Engineer: The target is a halobacterial output domain-containing protein from Halopiger: MGSKLRDSSRGDADGESLLRRDCDDNEPITVAVIDAVSRVAGVAPTALPPLYETIDPDALDGVFDAGSSDGESVRVAFSYADHEVVVQGGPRVTVTVTPDGT

The starting binder is a nanobody: QVQLVESGGGLVQAGGSLRLSCAASGSTISDDVMGWYRQAPGKQRELVATISSRGYPIYADSVKGRFTISRDNAKNTVYLQMNSLKPEDTAVYYCRHAKRVGGRFVFYWGQGTQVTVSS

This is the structural model for those sequences.
Amino acid sequence: MGSKLRDSSRGDADGESLLRRDCDDNEPITVAVIDAVSRVAGVAPTALPPLYETIDPDALDGVFDAGSSDGESVRVAFSYADHEVVVQGGPRVTVTVTPDGT
Amino acid sequence: QVQLVESGGGLVQAGGSLRLSCAASGSTISDDVMGWYRQAPGKQRELVATISSRGYPIYADSVKGRFTISRDNAKNTVYLQMNSLKPEDTAVYYCRHAKRVGGRFVFYWGQGTQVTVSS
């Protein structure tokens, strides 16, 4: 489970619903996504629709090289459970969740 | 041993199309995630598209609607159809095989193929 969970804002925009969460070294990205969305939505993870109906969990987990620090830039964005989810590669993979504004 | 051979790169004018192929050998791709990444000079390697074993694609925002990834498991090959090419698509394109080993992925890279889009 993530040991570093932060609710943070980016710039001057209203960020009260924004959640930014790091993935731990061995944590599946799909677990981090479900956890982050459940926290923003205010529901238990089991109350969310199955993630696989939105995005293939293997596709998502297979995008990011957990050991890569060689300057790889990987960003995946998708809508899940009425939230925009952004997964960003880097020294740690980060998940950012905001309510879907569309 | 796993080997990935990319082909189909070249010089094309803006608005044009190219089709990249990545033939895998030494391992079957049918249970694995396959992908295309690219790196322009002075930039980080970035995701272009991946495709899961079940055929689910993920695209980078910059290529959505213009590029299509597909796989042919019988030929052990993955493809990238690139339409409406722009000069900013100029890069070396790398095939990546994300092979499932237990509960995690091990990654293999091809040598890359150059795509150059002239204005």

Where do they meet?

Analyst: The site spans the target's helical residues between T54 and V63, neighboring loops, and the strand from E72 to V76. It mixes acidic side chains with nonpolar ones such as I55, V63 and V76. The binder's CDR2 lies around target I55 and D56, its CDR3 runs along target D58 to D65, and its framework meets the strand. Numbering is sequential along each chain, with no antibody scheme. All structures and binding effects here come from computation, not measurement.

Engineer: Each round is compared with the parent, the best design so far. What does F105Y do in the binder?

Analyst: It is predicted to destabilize the complex. In CDR3, F105 rests against target D61 and G62. Tyrosine adds a hydroxyl that may be hard to accommodate there, but the variant has no reliable pose to confirm that.

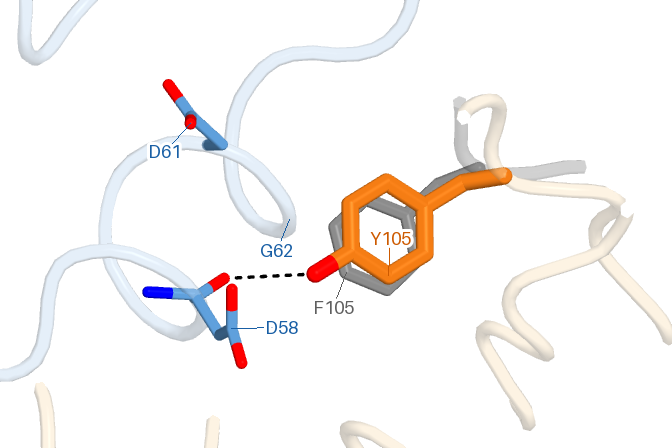
F105Y near target D58, D61 and G62, with the old side chain gray, the new one orange and target residues blue. Dashes in these pictures mark polar contacts in a single prediction; a bond that most other predictions lack is treated as absent in the text.

Engineer: What about R54Y with F107V?

Analyst: The pair is predicted to destabilize the complex greatly. The parent's R54, in CDR2, forms a salt bridge with target D56, while F107, in CDR3, lies against target F64 and D65. The replacements remove a positive charge and shrink a nonpolar side chain. The new pose is uncertain, and neither can be blamed alone.

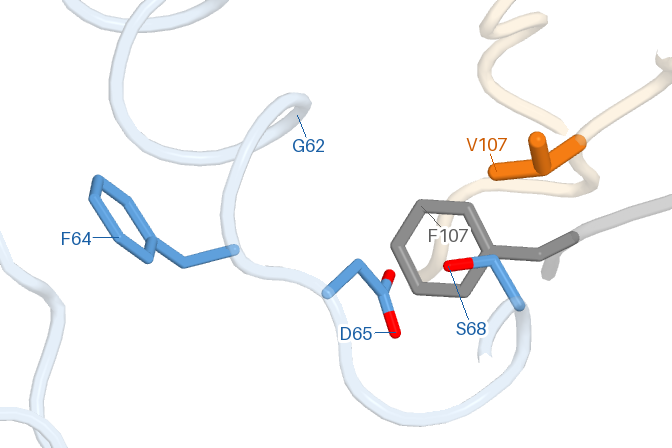
F107V with target G62, F64, D65 and S68.

Engineer: And I58L together with A98H?

Analyst: A large destabilization is predicted, with no trustworthy pose. Binder I58, in CDR2, fits against target I55, A59 and V76, and A98, in CDR3, just grazes target G62. Leucine branches differently and histidine needs more room, so either could spoil the fit.

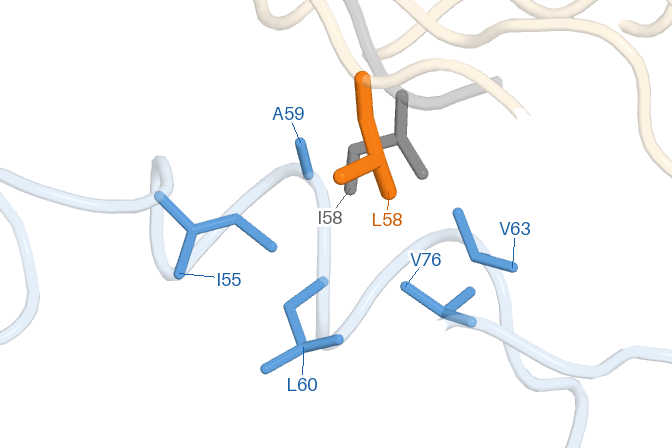
I58L among target I55, A59, L60, V63 and V76.

Engineer: How does F107Q fare?

Analyst: Predicted stability is essentially unchanged, so the parent stays. Glutamine leaves target F64 and D65 and only brushes A66, while binder F105 picks up the contact with D65. Binder Y37 and R45 lose hydrogen bonds to the backbone of target V63 and S73, respectively. The ring at 107 appears dispensable.

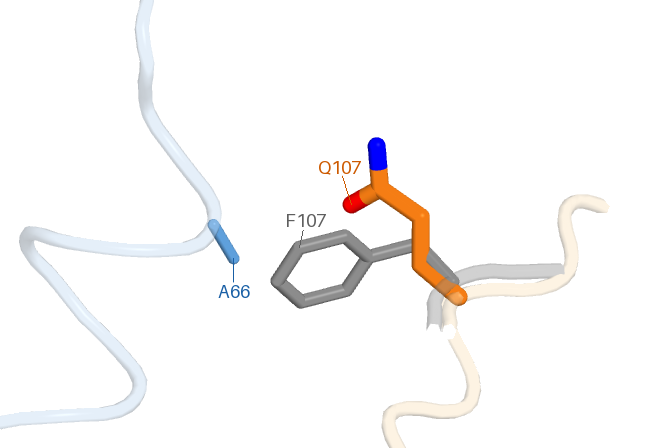
F107Q near target A66, with the old binder laid onto the new pose.

Engineer: Suppose the replacements are R54K and F107Y.

Analyst: Together they are predicted to destabilize the complex severely. Lysine keeps the charge that pairs with target D56, but has less reach and fewer hydrogen-bond donors than arginine. Tyrosine adds a hydroxyl to the ring beside target F64 and D65. No dependable pose emerges, and this round cannot separate the effects.

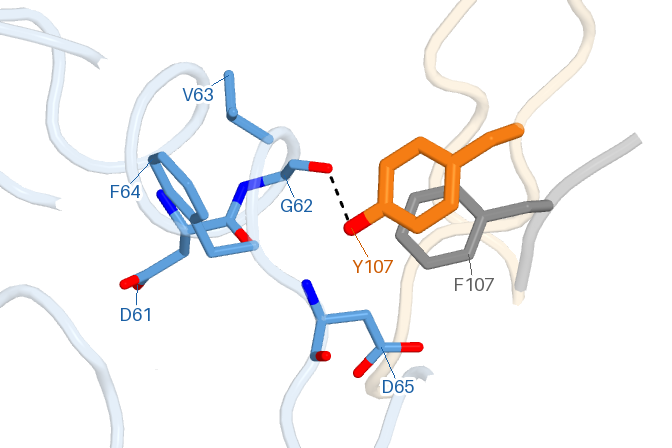
F107Y beside target D61 through D65.

Engineer: What comes of S52P with R96E?

Analyst: The prediction is a sharply destabilized complex with an unresolved pose. Binder S52, in CDR2, hydrogen-bonds to target D56 and touches A59. R96, in CDR3, hydrogen-bonds to the backbone of target G62 and V63. Proline lacks serine's hydroxyl, and glutamate swaps a donor for a negative charge near an acidic surface. Either could be costly.

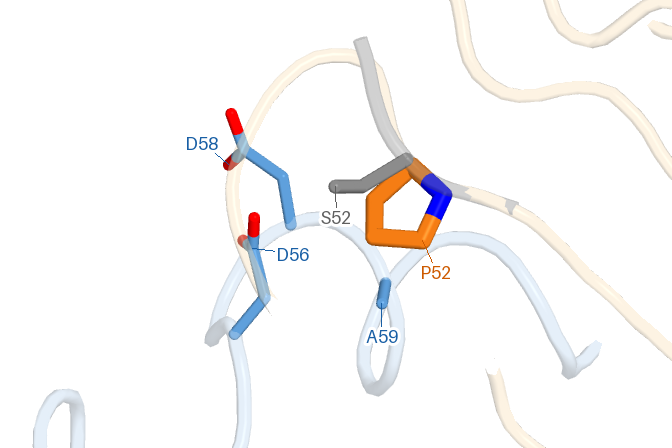
S52P near target D56, D58 and A59, with the variant laid onto the parent's pose.

Engineer: What does F105I give?

Analyst: It is predicted to destabilize the complex substantially, and the binder cannot be placed with confidence. Isoleucine is nonpolar, but branched rather than flat. Since tyrosine also does poorly, I infer that the surface at target D61 and G62 suits a flat ring without a polar tip.

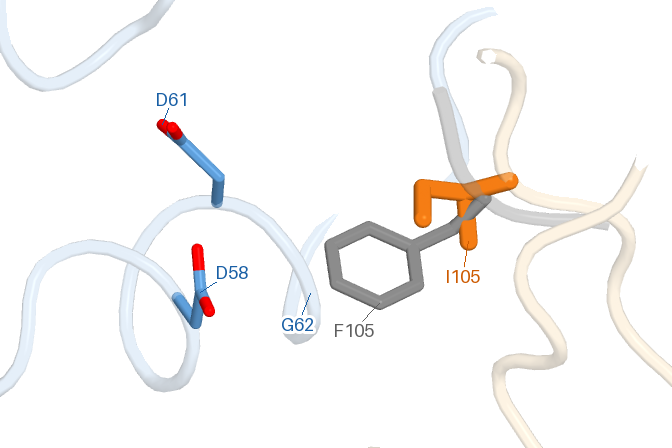
F105I near target D58, D61 and G62, with the variant laid onto the parent's pose.

Engineer: And F107Y by itself?

Analyst: Alone, it is predicted to destabilize the complex greatly, so the earlier pair's loss need not involve R54K. No reliable pose shows what happens near target F64 and D65. Polar glutamine is tolerated, so the trouble may be a hydroxyl held at the end of a rigid ring.

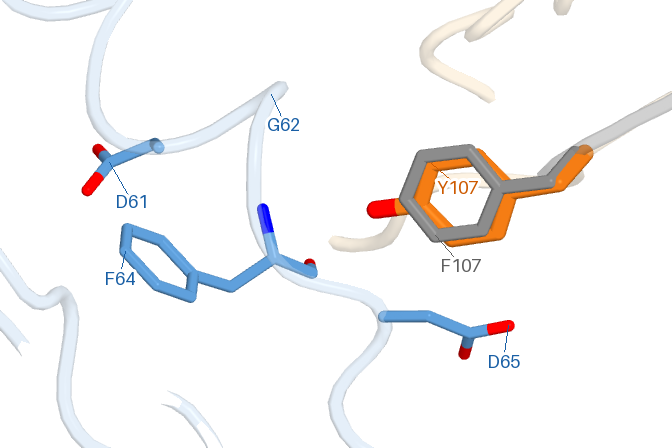
F107Y near target D61, G62, F64 and D65, with the variant laid onto the parent's pose.

Engineer: How does the complex respond to R96Y?

Analyst: Strong destabilization is predicted. Binder R96 reaches the backbone of target G62 and V63 with a flexible, charged donor group. Tyrosine's neutral, stiff side chain probably cannot reproduce those hydrogen bonds, though its pose is too uncertain to tell.

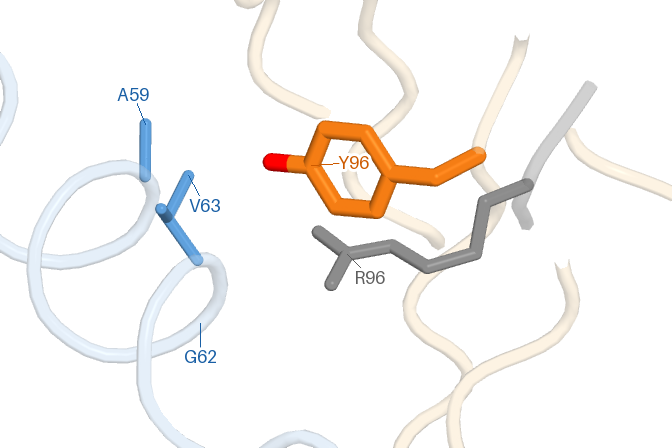
R96Y with target A59, G62 and V63.

Engineer: What happens with S52G and R100N?

Analyst: Predicted stability stays about level, and the parent is kept. Binder G52 still hydrogen-bonds to target D56, using its backbone. In CDR3, N100 gives up arginine's salt bridge with target D58. The binder also loses R54's bridge to target D56, and the Y37 and R45 hydrogen bonds to the target backbone. The contacts don't explain why so much loss costs so little.

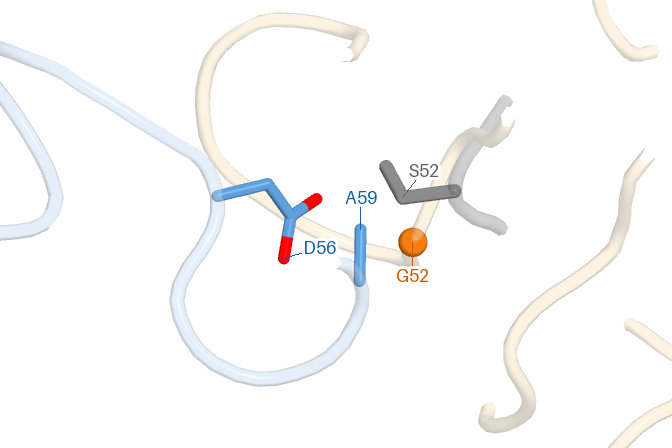
S52G beside target D56 and A59.

Engineer: What is the effect of A98N?

Analyst: This replacement is predicted to destabilize the complex. Binder A98 makes only glancing contact with target G62. A larger, polar amide may lack room or hydrogen-bond partners there, but no firm pose settles it.

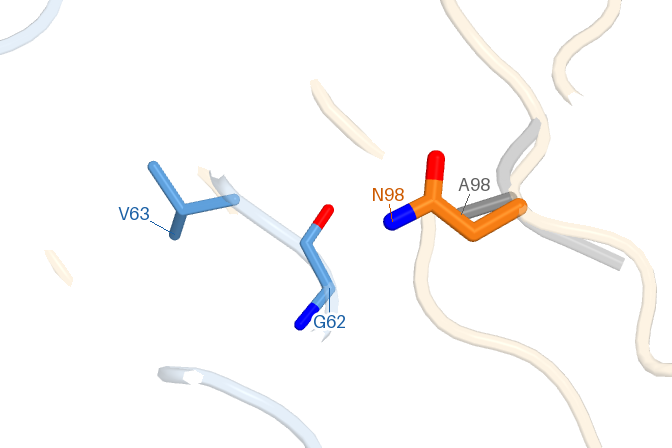
A98N near target G62 and V63, with the variant laid onto the parent's pose.

Engineer: And R96F?

Analyst: The complex is predicted to be much less stable, again without a credible pose. Phenylalanine's side chain cannot hydrogen-bond to the backbone of target G62 or V63. Every replacement tried at 96 removes arginine's charged donor group and fares badly, which suggests that group matters.

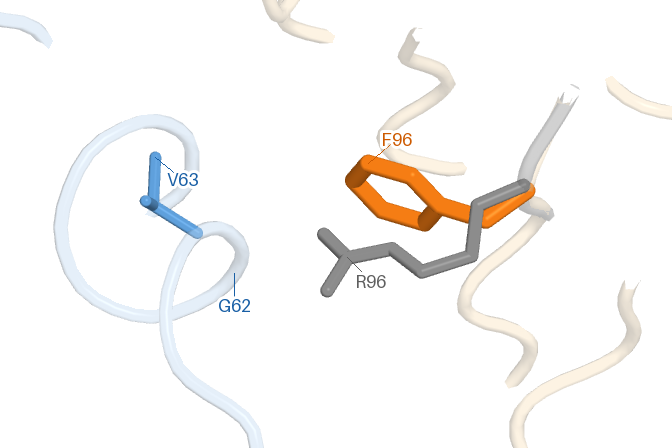
R96F near target G62 and V63, with the variant laid onto the parent's pose.

Engineer: How about V33R with S52R?

Analyst: They are predicted to destabilize the complex heavily. Binder V33, in CDR1, sits against target D58, and S52 against target D56 and A59. Arginine complements those acids in charge, but may be too bulky where small residues already touch the target. The pose is undetermined, as is each replacement's share.

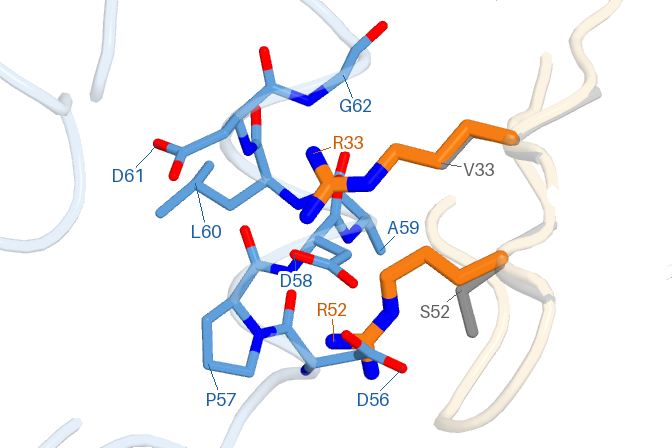
S52R and V33R along target D56 through G62, with the variant laid onto the parent's pose.

Engineer: What do Y56F and P57T do?

Analyst: They are predicted to stabilize the complex, and both carry forward in the new parent. In CDR2, F56 keeps tyrosine's contacts with target I55 and D56 and adds A59, which binder S52 stops touching. Neither proline nor threonine at 57 has a steady target contact. Elsewhere, binder Y37 gains contact with target E72, F105 with D58, and F107 with G62. Losing the hydroxyl may let the ring settle, or losing proline may relax the loop; neither is isolated.

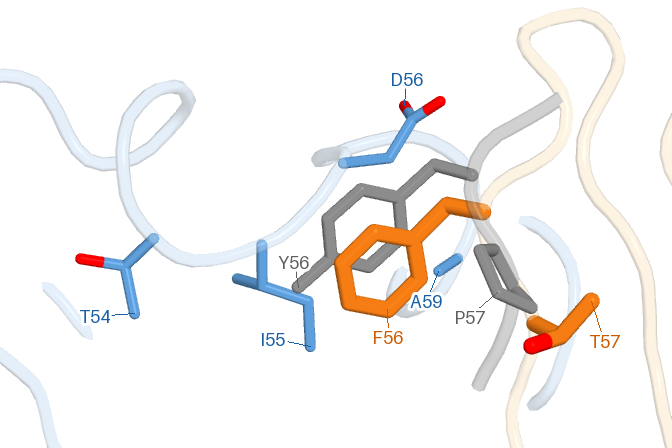
Y56F and P57T with target T54, I55, D56 and A59.

Engineer: On that parent, what about S52G with F105R?

Analyst: A steep loss of stability is predicted, with no convincing pose. Binder S52 hydrogen-bonds to target D56, and F105 now covers target D58, D61 and G62. S52G was tolerated in a different pair, and other replacements at 105 do poorly, so I suspect the lost ring, although this round cannot prove it.

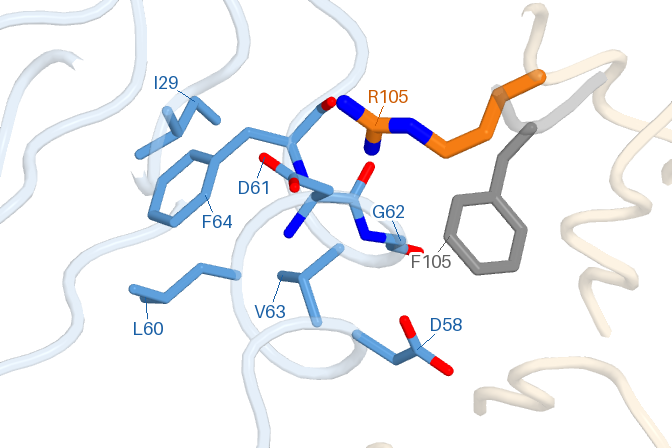
F105R near target D58, D61, G62 and V63, with the variant laid onto the parent's pose.

Engineer: Where does V33I leave things?

Analyst: It is predicted to destabilize the complex greatly. Binder V33 nestles against target D58 and G62 in this parent. Isoleucine is only a methylene larger, so the space may be tight, though the variant's placement is too doubtful to show a clash.

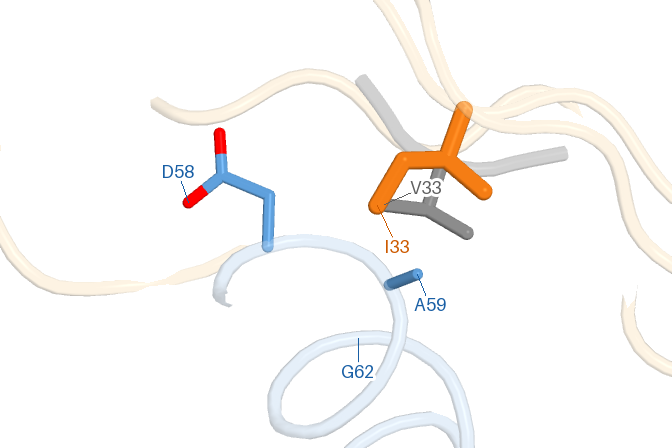
V33I with target D58, A59 and G62.

Engineer: And F107Y on this parent?

Analyst: Once more, a large destabilization is predicted. Binder F107 now lies against target G62 and D65, and the tyrosine variant has no reliable pose. The CDR2 changes apparently do not make that hydroxyl acceptable.

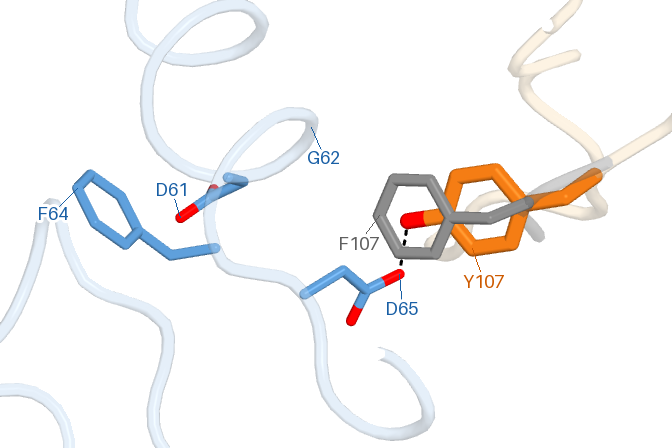
F107Y beside target D61, G62, F64 and D65.

Engineer: What does F107P do?

Analyst: It is predicted to stabilize the complex greatly, and this variant becomes the parent. Proline leaves target G62 and D65 and only skims A66. Binder R45 gains a salt bridge with target E72, S52 regains target A59, and F56 trades A59 for target T54. Binder Y37 loses its hydrogen bond to target V63 and its contact with E72. The benefit looks indirect: proline may stiffen CDR3 and let the binder reseat. Ring removal alone seems insufficient, since glutamine made little difference on the earlier parent.

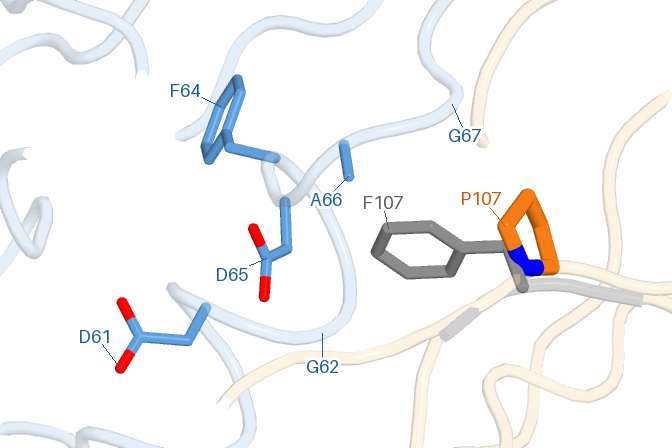
F107P near target G62, F64, D65 and A66.

Engineer: What about T50F with P107H?

Analyst: That combination is predicted to destabilize the complex sharply, so the parent stays. In CDR2, T50 touches target V63, while F50 also reaches A59 and G62. Binder H107 contacts and hydrogen-bonds to target D65, and R100 gains a salt bridge with target D61. However, binder V33 loses target G62, Q44 its hydrogen bond to the target D70 backbone, and R45 its bridge to target E72. Added bulk or lost rigidity may shift the binder, so new local contacts need not help overall.

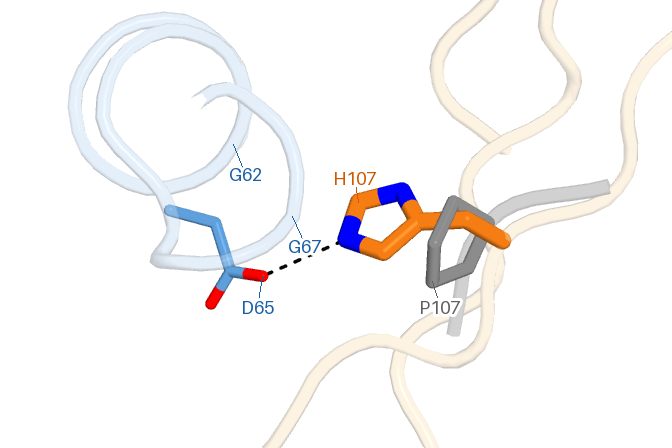
P107H near target G62, D65 and G67, with the old binder laid onto the new pose.

Engineer: Which design comes out best overall?

Analyst: The one carrying Y56F, P57T and F107P: QVQLVESGGGLVQAGGSLRLSCAASGSTISDDVMGWYRQAPGKQRELVATISSRGFTIYADSVKGRFTISRDNAKNTVYLQMNSLKPEDTAVYYCRHAKRVGGRFVPYWGQGTQVTVSS

Its complex is predicted to be far more stable than the starting one, with moderate confidence in the modelled interface.

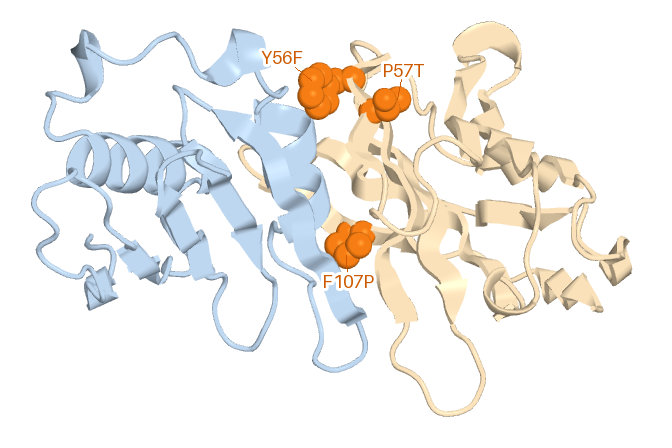
The whole final complex, with the target pale blue, the binder pale orange and side chains that differ from the start as orange spheres.

Engineer: So what does this target want from a binder?

Analyst: The predictions favor a close fit around target I55 to V63. The best-supported binder residues are phenylalanine at 105, covering target D58, D61 and G62, and arginine at 96, donating to the target G62 backbone. Small side chains, valine at 33 and alanine at 98, suit the space beside G62. Proline is favored at 107, despite little direct contact, as is F56 paired with T57.

Other modelled contacts are less directly tested. Binder I58 meets the nonpolar patch of target I55, A59 and V76, and S52 hydrogen-bonds to target D56. Binder R54 and R100 pair with the acids at target D56 and D58, though those bridges may be dispensable. In the framework, R45 and L47 bond to the target backbone at S73, while R45 pairs with target E72 and binder D61 with target R75.

The predictions argue against tyrosine at 105 or 107, aromatic rings at 96, and extra bulk at 33 or 98. They also discourage adding arginine simply because the target is acidic: its charge appears useful only where the side chain fits.